The starting design is an 89-residue minibinder that rests its second and third helices against an antibiotic biosynthesis monooxygenase from Devosia sp.

Target sequence: MSLEPVTIIARIAPKAGRTSQLREVLVAMVAPTNREAGCVVYNLHEHPGEDGPTYSFYEVWLSQAALDEHMKTAHVQGFIDRLEELVEGEIEIERIRLLNDN

Starting binder: NLLYSEEEVSERIAEVAEDVVEYILERFKEENGSLPKTMVKAIRFINENEDEFIERLMEMLGFEDEEDEKLLRALYKYHVKKVLREKLR

Backbone model:
Amino acid sequence: MSLEPVTIIARIAPKAGRTSQLREVLVAMVAPTNREAGCVVYNLHEHPGEDGPTYSFYEVWLSQAALDEHMKTAHVQGFIDRLEELVEGEIEIERIRLLNDN
Amino acid sequence: NLLYSEEEVSERIAEVAEDVVEYILERFKEENGSLPKTMVKAIRFINENEDEFIERLMEMLGFEDEEDEKLLRALYKYHVKKVLREKLR
Repeated sequence: MSLEPVTIIARIAPKAGRTSQLREVLVAMVAPTNREAGCVVYNLHEHPGEDGPTYSFYEVWLSQAALDEHMKTAHVQGFIDRLEELVEGEIEIERIRLLNDN
Repeated sequence: NLLYSEEEVSERIAEVAEDVVEYILERFKEENGSLPKTMVKAIRFINENEDEFIERLMEMLGFEDEEDEKLLRALYKYHVKKVLREKLR
């Protein structure tokens, strides 16, 4: 069992004409994700840009197992089912390491 | 047999969230000698002692029904984590 927390940044760009629908879906994931026992941080950000806003999540999970369980939840699976409809390209995921106390 | 809707339970938890977090932090200090320095430590402590904190929440809210307890267990962490993030900044 891994004892090490997992920190990721997920970046999500909406398909043209789908920004408000994507935003609604992403916002709706915040509360149920924060109810997961393994979720430490789950913050959604809107990033302004020339072609409209894009979005990112900053996430901290207690372990890789906690993140794996998150991916299986109904709220995440519901979003995944709508990726082709709402998201331009693929979700960009970057695993990072927190250098200060956490 | 639920006495409260999900929305009502969520609002009730929010009303006592500061009080239950204060209880959690004092319990952590009691067992560990100091307050938690990180969200990771606080959340692990909550998960390891969930039954105690749910029992405390049930008392604070006047809940007695096992179905209301199930709903409480499903909802409370969001509110508790929100308060903890403010306190541990």

On binder helix 2, Val40, Ile43 and Arg44 cover a hydrophobic patch made of target Pro5, Val40 and Leu62, while binder Arg44 and Asn47 hydrogen-bond to the target backbone. On helix 3, Leu75, Lys77 and Tyr78 lie along target Ala31, Asn34, Arg35 and Ala37. Binder Lys81 hydrogen-bonds to the backbone of target Asn34, Glu36 and Cys39, and binder Arg85 to target Asn34 and the backbone of target Val40.

All structures and binding effects here are model predictions, not experimental findings. Each step edits the parent, meaning the best binder so far.

## Step 1: R73I

Binder Arg73, on helix 3, has no steady contact with the target. In silico, the R73I variant's affinity is on par with the parent's. Isoleucine makes no lasting contact either, which probably explains the tolerance, and the parent stays.

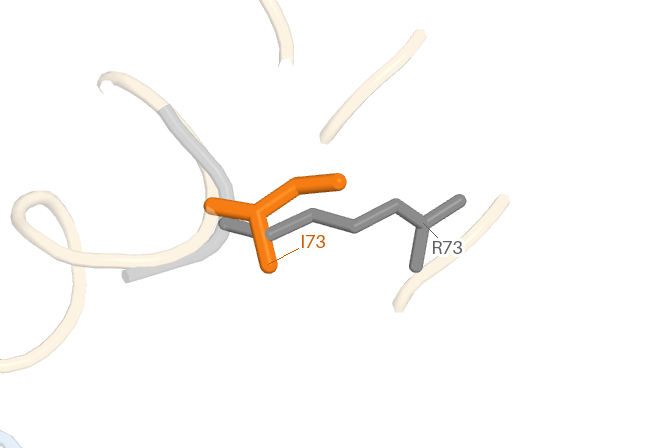
R73I, with the old side chain gray and the new one orange; target residues, otherwise blue, are too distant to appear. Here and below, any dashes link polar atoms that lie close in one sampled model; only those that persist from model to model count as bonds in the text.

## Step 2: K77R

Binder Lys77, on helix 3, lies against target Arg35 and Ala37. The predicted verdict on K77R is beneficial, and it becomes the parent. Arginine keeps both contacts, while binder Lys81 trades its bond to the target Glu36 backbone for one to the target Asn34 side chain. The broader guanidinium group may fit this surface better while preserving the charge.

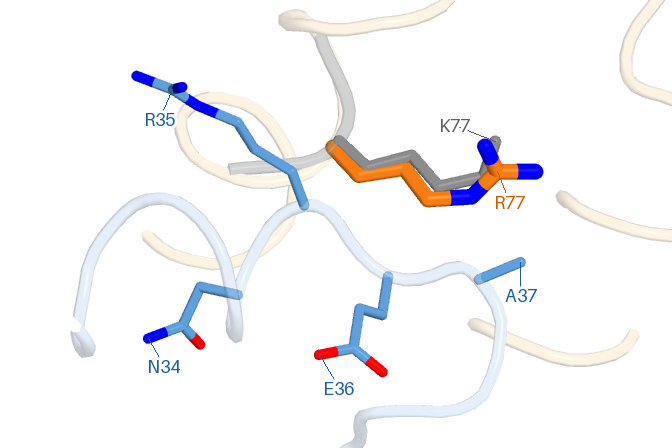
K77R beside target Asn34, Arg35, Glu36 and Ala37.

## Step 3: R77S

R77S puts a small polar residue where binder Arg77 meets target Arg35 and Ala37. Against the target, the variant is predicted to perform worse than the parent. Serine only grazes this stretch, and binder Tyr78 loses target Ala31, suggesting that serine is too short to support this part of the interface.

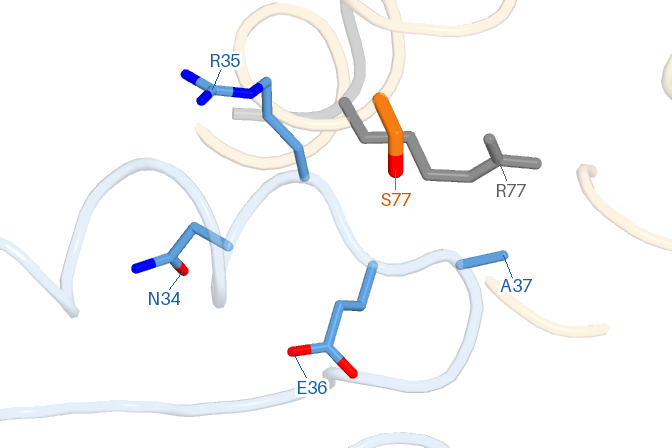
R77S with target residues Asn34 through Ala37.

## Step 4: I43V

Binder Ile43, on helix 2, sits against target Val40 and Leu62. I43V improves computed affinity and is carried forward. Valine keeps both contacts with one carbon fewer, although binder Arg44 loses its bond to the target Leu62 backbone. The smaller residue may fit more easily, but the contacts alone do not explain the gain.

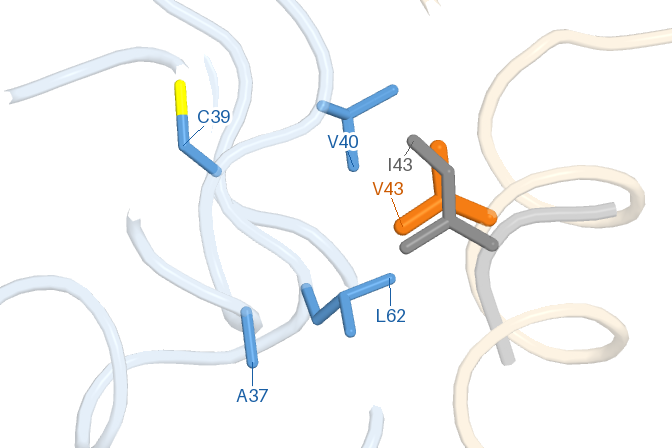
I43V near target Ala37, Cys39, Val40 and Leu62.

## Step 5: L75V

Binder Leu75, on helix 3, leans on target Arg35. Per the model, L75V probably leaves recognition of the target intact. Valine holds the contact, binder Glu6 gains a salt bridge to target Arg35, and binder Arg44 regains its bond to target Leu62. A smaller aliphatic residue seems sufficient, but the parent keeps leucine.

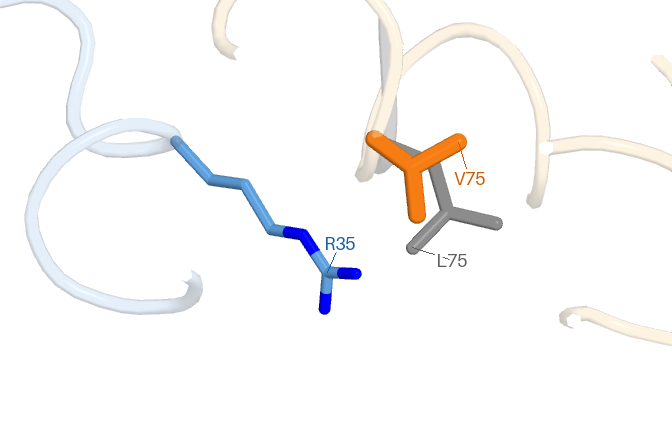
L75V next to target Arg35.

## Step 6: T38S

Thr38, in a binder loop, just brushes target Asn102. For predicted binding, T38S is neutral and is not kept. Serine has no stable contact, so that light touch probably contributes little.

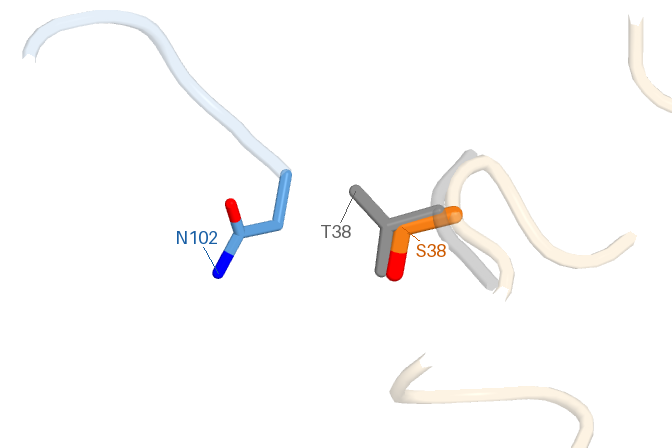
T38S near target Asn102.

## Step 7: R44K

Binder Arg44, on helix 2, hydrogen-bonds to the backbone of target Leu3 and rests on target Leu62. In silico, the R44K variant's affinity is about level with the parent's, so arginine stays. Lysine loses the bond but still covers Leu62, suggesting that a long, positive side chain matters more than that bond.

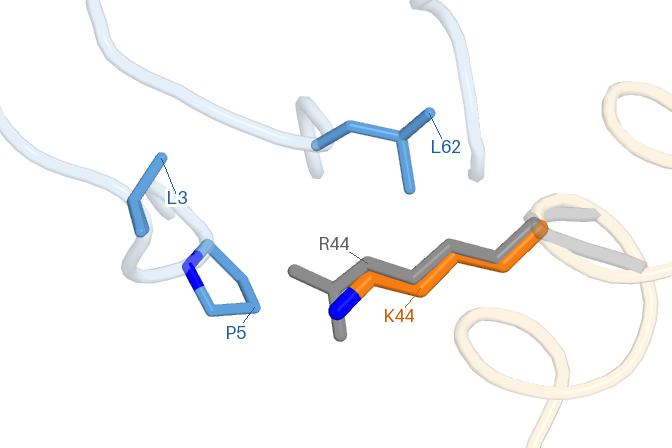
R44K with target Leu3, Pro5 and Leu62.

## Step 8: K81R

Binder Lys81, on helix 3, hydrogen-bonds to the backbone of target Asn34 and Cys39, and both touches and bonds to the Asn34 side chain. The model's verdict on K81R is strongly detrimental. Arginine bonds to the backbone of target Asn34, Glu36, Ala37 and Cys39, but gives up the Asn34 side chain, and binder Tyr78 leaves target Ala31. The bulkier group probably shifts helix 3 in a way that extra hydrogen bonds cannot repay.

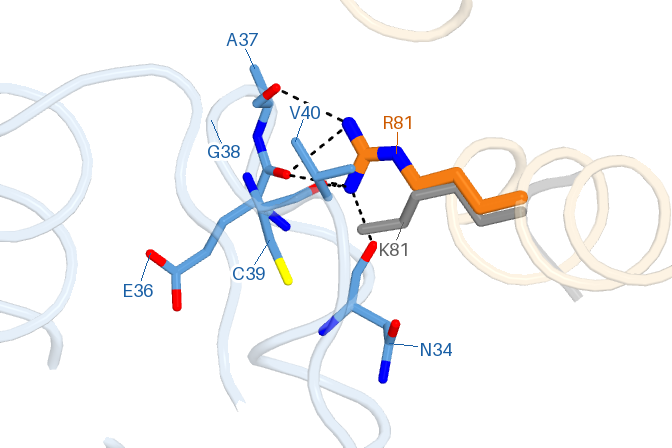
K81R among target Asn34, Glu36, Ala37, Gly38, Cys39 and Val40.

## Step 9: L75P

L75P places proline where binder Leu75 contacts target Arg35. The variant is predicted to perform worse against the target than the parent. Proline loses the contact, which passes to binder Ala74, and binder Lys81 releases the target Asn34 side chain. Lacking a backbone NH, proline likely disturbs helix 3 as valine does not.

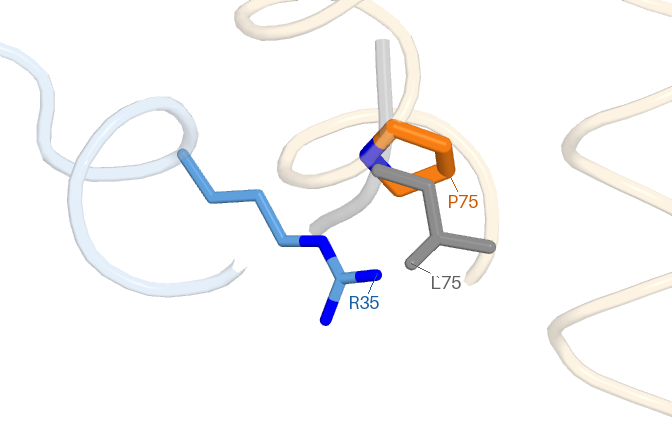
L75P beside target Arg35.

## Step 10: V40D

Binder Val40, on helix 2, nestles against target Pro5 and Val40. For modelled binding, V40D is detrimental. Aspartate touches the same residues, so the likely cost is stripping water from a charge to place it on a nonpolar patch. Binder Lys81 also loses its bond to the target Asn34 side chain.

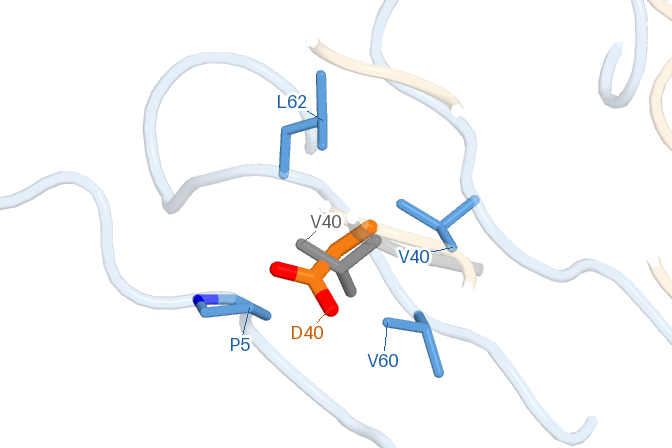
V40D facing target Pro5, Val40, Val60 and Leu62.

## Step 11: R44D

R44D shortens and reverses the charge of binder Arg44, which reaches target Leu3 and Leu62. Per the model, it probably impairs recognition. Aspartate loses the Leu3 bond and hardly reaches Leu62. Since lysine manages without that bond, the lost packing or the negative charge is the likelier cause.

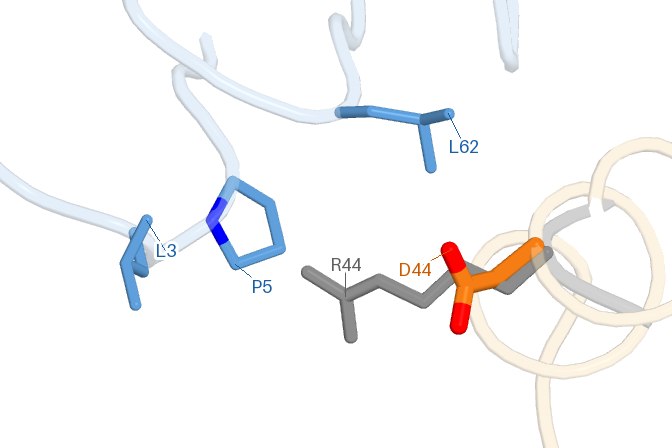
R44D near target Leu3, Pro5 and Leu62.

## Step 12: R77M

R77M swaps binder Arg77, against target Arg35 and Ala37, for a long but uncharged residue. For predicted binding, the edit is severely detrimental. Methionine only skims target Asn34 and Arg35, and binder Tyr78 loses target Ala31. Length without a charged tip appears insufficient.

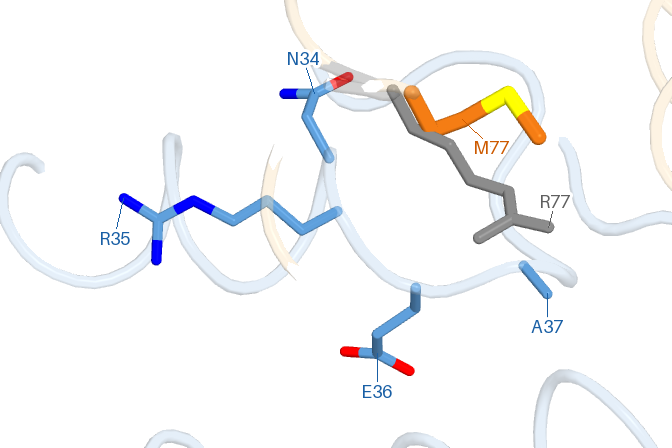
R77M with target Asn34, Arg35, Glu36 and Ala37.

## Step 13: R77N

R77N puts a short amide where binder Arg77 spans target Arg35 and Ala37. In silico, affinity declines relative to the parent. Asparagine retains only Arg35, while binder Tyr78 loses target Ala31 and binder Lys81 loses the target Asn34 side chain. Polarity seems no substitute for reach and charge.

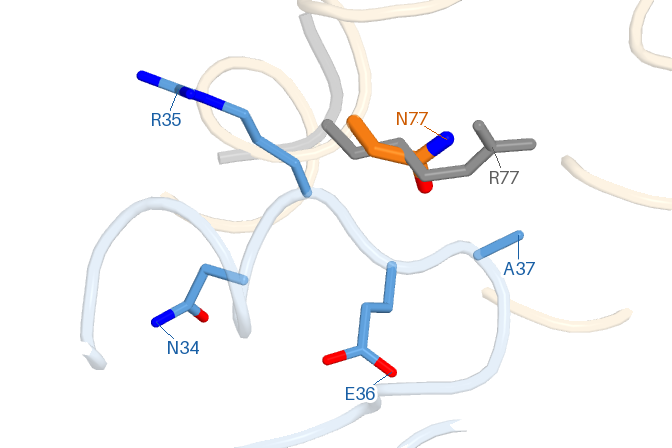
R77N alongside target Asn34 through Ala37.

## Step 14: R77E

R77E reverses the charge of binder Arg77 at its contact with target Arg35 and Ala37. The computed verdict is detrimental. Glutamate retains only Ala37, and binder Lys81 again loses the target Asn34 side chain. An acid may be poorly suited to the nearby backbone carbonyls and target Glu36.

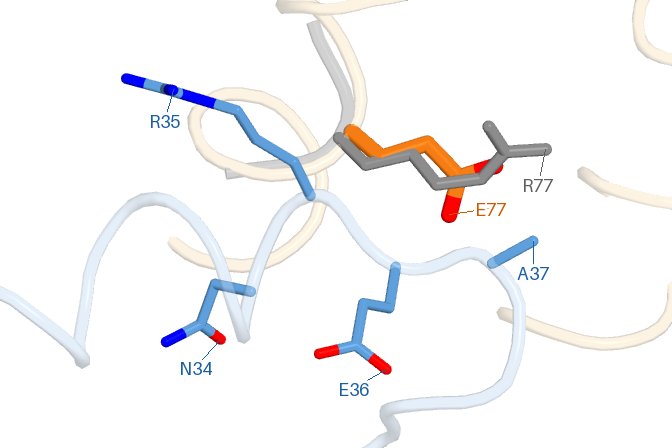
R77E near target Asn34, Arg35, Glu36 and Ala37.

## Step 15: K81F

K81F replaces binder Lys81, hydrogen-bonded to target Asn34 and Cys39, with an aromatic residue. Against the target, the variant is predicted to perform far worse than the parent. The ring cannot form those bonds and makes only glancing contact with target Cys39 and Val40. Binder Leu75 and Tyr78 lose their contacts too, suggesting that the lysine anchors helix 3.

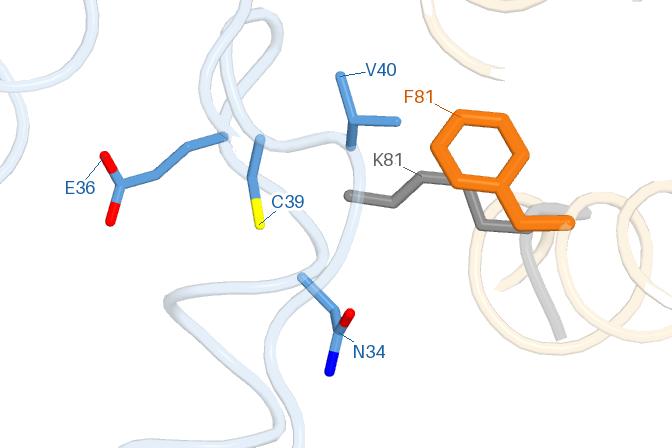
K81F with target Asn34, Glu36, Cys39 and Val40.

## Step 16: K82L

Binder Lys82, on helix 3, has no lasting contact with the target. K82L improves predicted affinity and joins the parent. Leucine also stays off the target, but binder Arg85 gains a hydrogen bond to target Asn43. The effect is presumably indirect, perhaps through a steadier helix, and the contacts do not settle the cause.

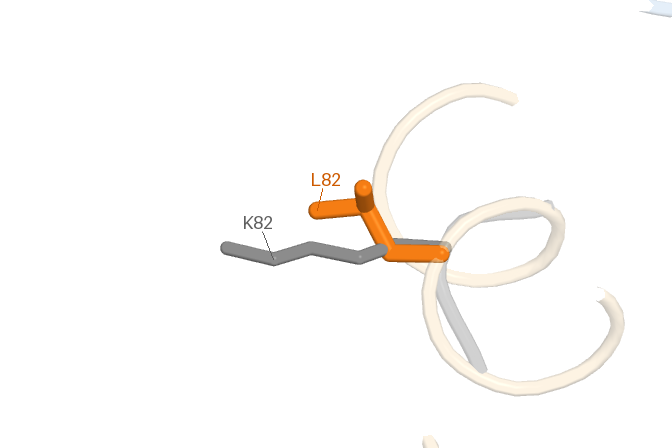
K82L, with no target residue near enough to draw.

## Step 17: R77Y

R77Y sets an aromatic ring where binder Arg77 meets target Arg35 and Ala37. Per the model, it probably impairs recognition, and by a wide margin. Tyrosine touches both residues plus target Glu36, while binder Arg85 loses its bond to target Asn43. Wider contact apparently cannot replace a flexible, positive side chain.

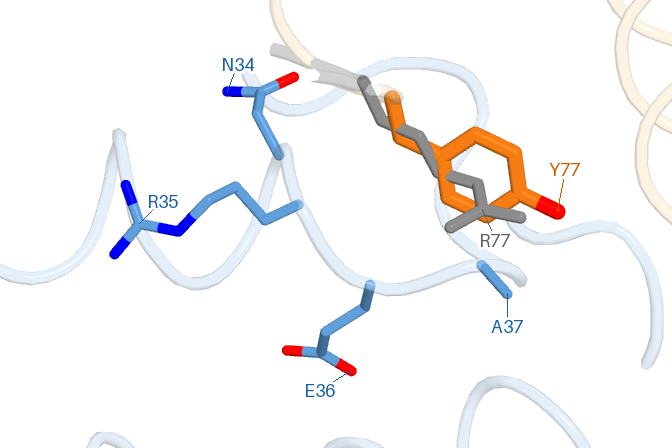
R77Y beside target Asn34 through Ala37.

## Step 18: A74Y

Binder Ala74, on helix 3, scarcely reaches target Arg35. For computed binding, A74Y is neutral and is not kept. Tyrosine lies against Arg35 and hydrogen-bonds to it, but binder Lys81 exchanges the target Asn34 side chain for the target Glu36 backbone. The gain and loss may cancel.

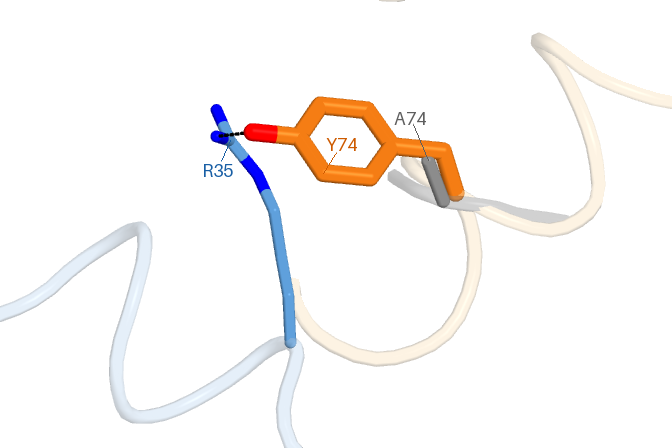
A74Y next to target Arg35.

## Step 19: R85E

Binder Arg85, on helix 3, hydrogen-bonds to target Asn43. In silico, the R85E variant's affinity is on par with the parent's, and arginine stays. Glutamate only brushes target Val41 and Asn43, so the bond seems dispensable and is unlikely to explain the benefit of K82L by itself.

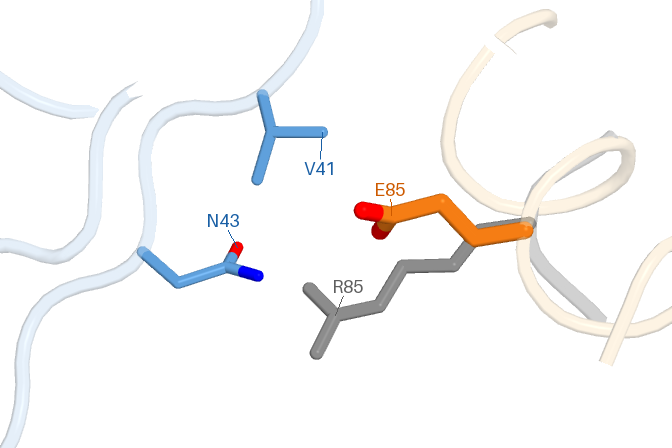
R85E near target Val41 and Asn43.

## The resulting design

The best design is I43V+K77R+K82L, which is predicted to bind far better than the starting design.

Final binder: NLLYSEEEVSERIAEVAEDVVEYILERFKEENGSLPKTMVKAVRFINENEDEFIERLMEMLGFEDEEDEKLLRALYRYHVKLVLREKLR

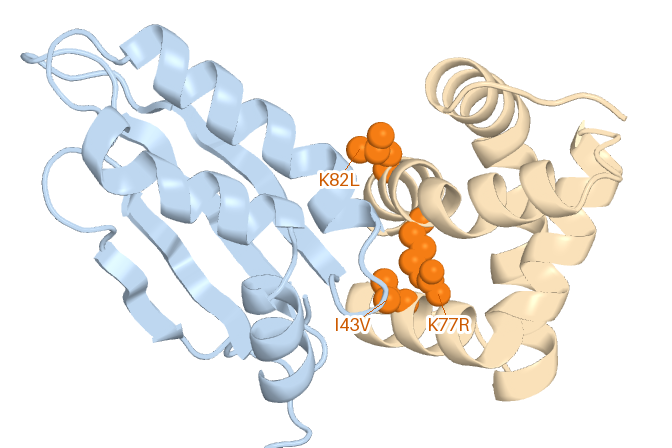
The final complex, with the target pale blue, the binder pale orange and the side chains changed by I43V+K77R+K82L as orange spheres.

## What the target wants

The predictions favor a helix that presents two particular basic residues to the target stretch from Asn34 to Cys39. Binder position 81 wants lysine, bonded to the target backbone and the Asn34 side chain; both arginine and phenylalanine cost a great deal. Binder position 77 does best with arginine, ahead of lysine, while short or acidic residues fare worse and methionine or tyrosine far worse. Nearby, binder Tyr78 rests on target Ala31 and Asn34, and binder position 75 accepts leucine or valine but disfavors proline.

At the target's Pro5, Val40 and Leu62 patch, the predictions favor valine at binder positions 40 and 43, with arginine or lysine at 44, and disfavor aspartate at 40 or 44. Away from direct contact, they prefer leucine to lysine at binder position 82. Binder positions 38, 73, 74 and 85 tolerate the one edit tried at each. Added contacts bring no predicted gain when they come at the expense of the fit of binder Arg77 or Lys81.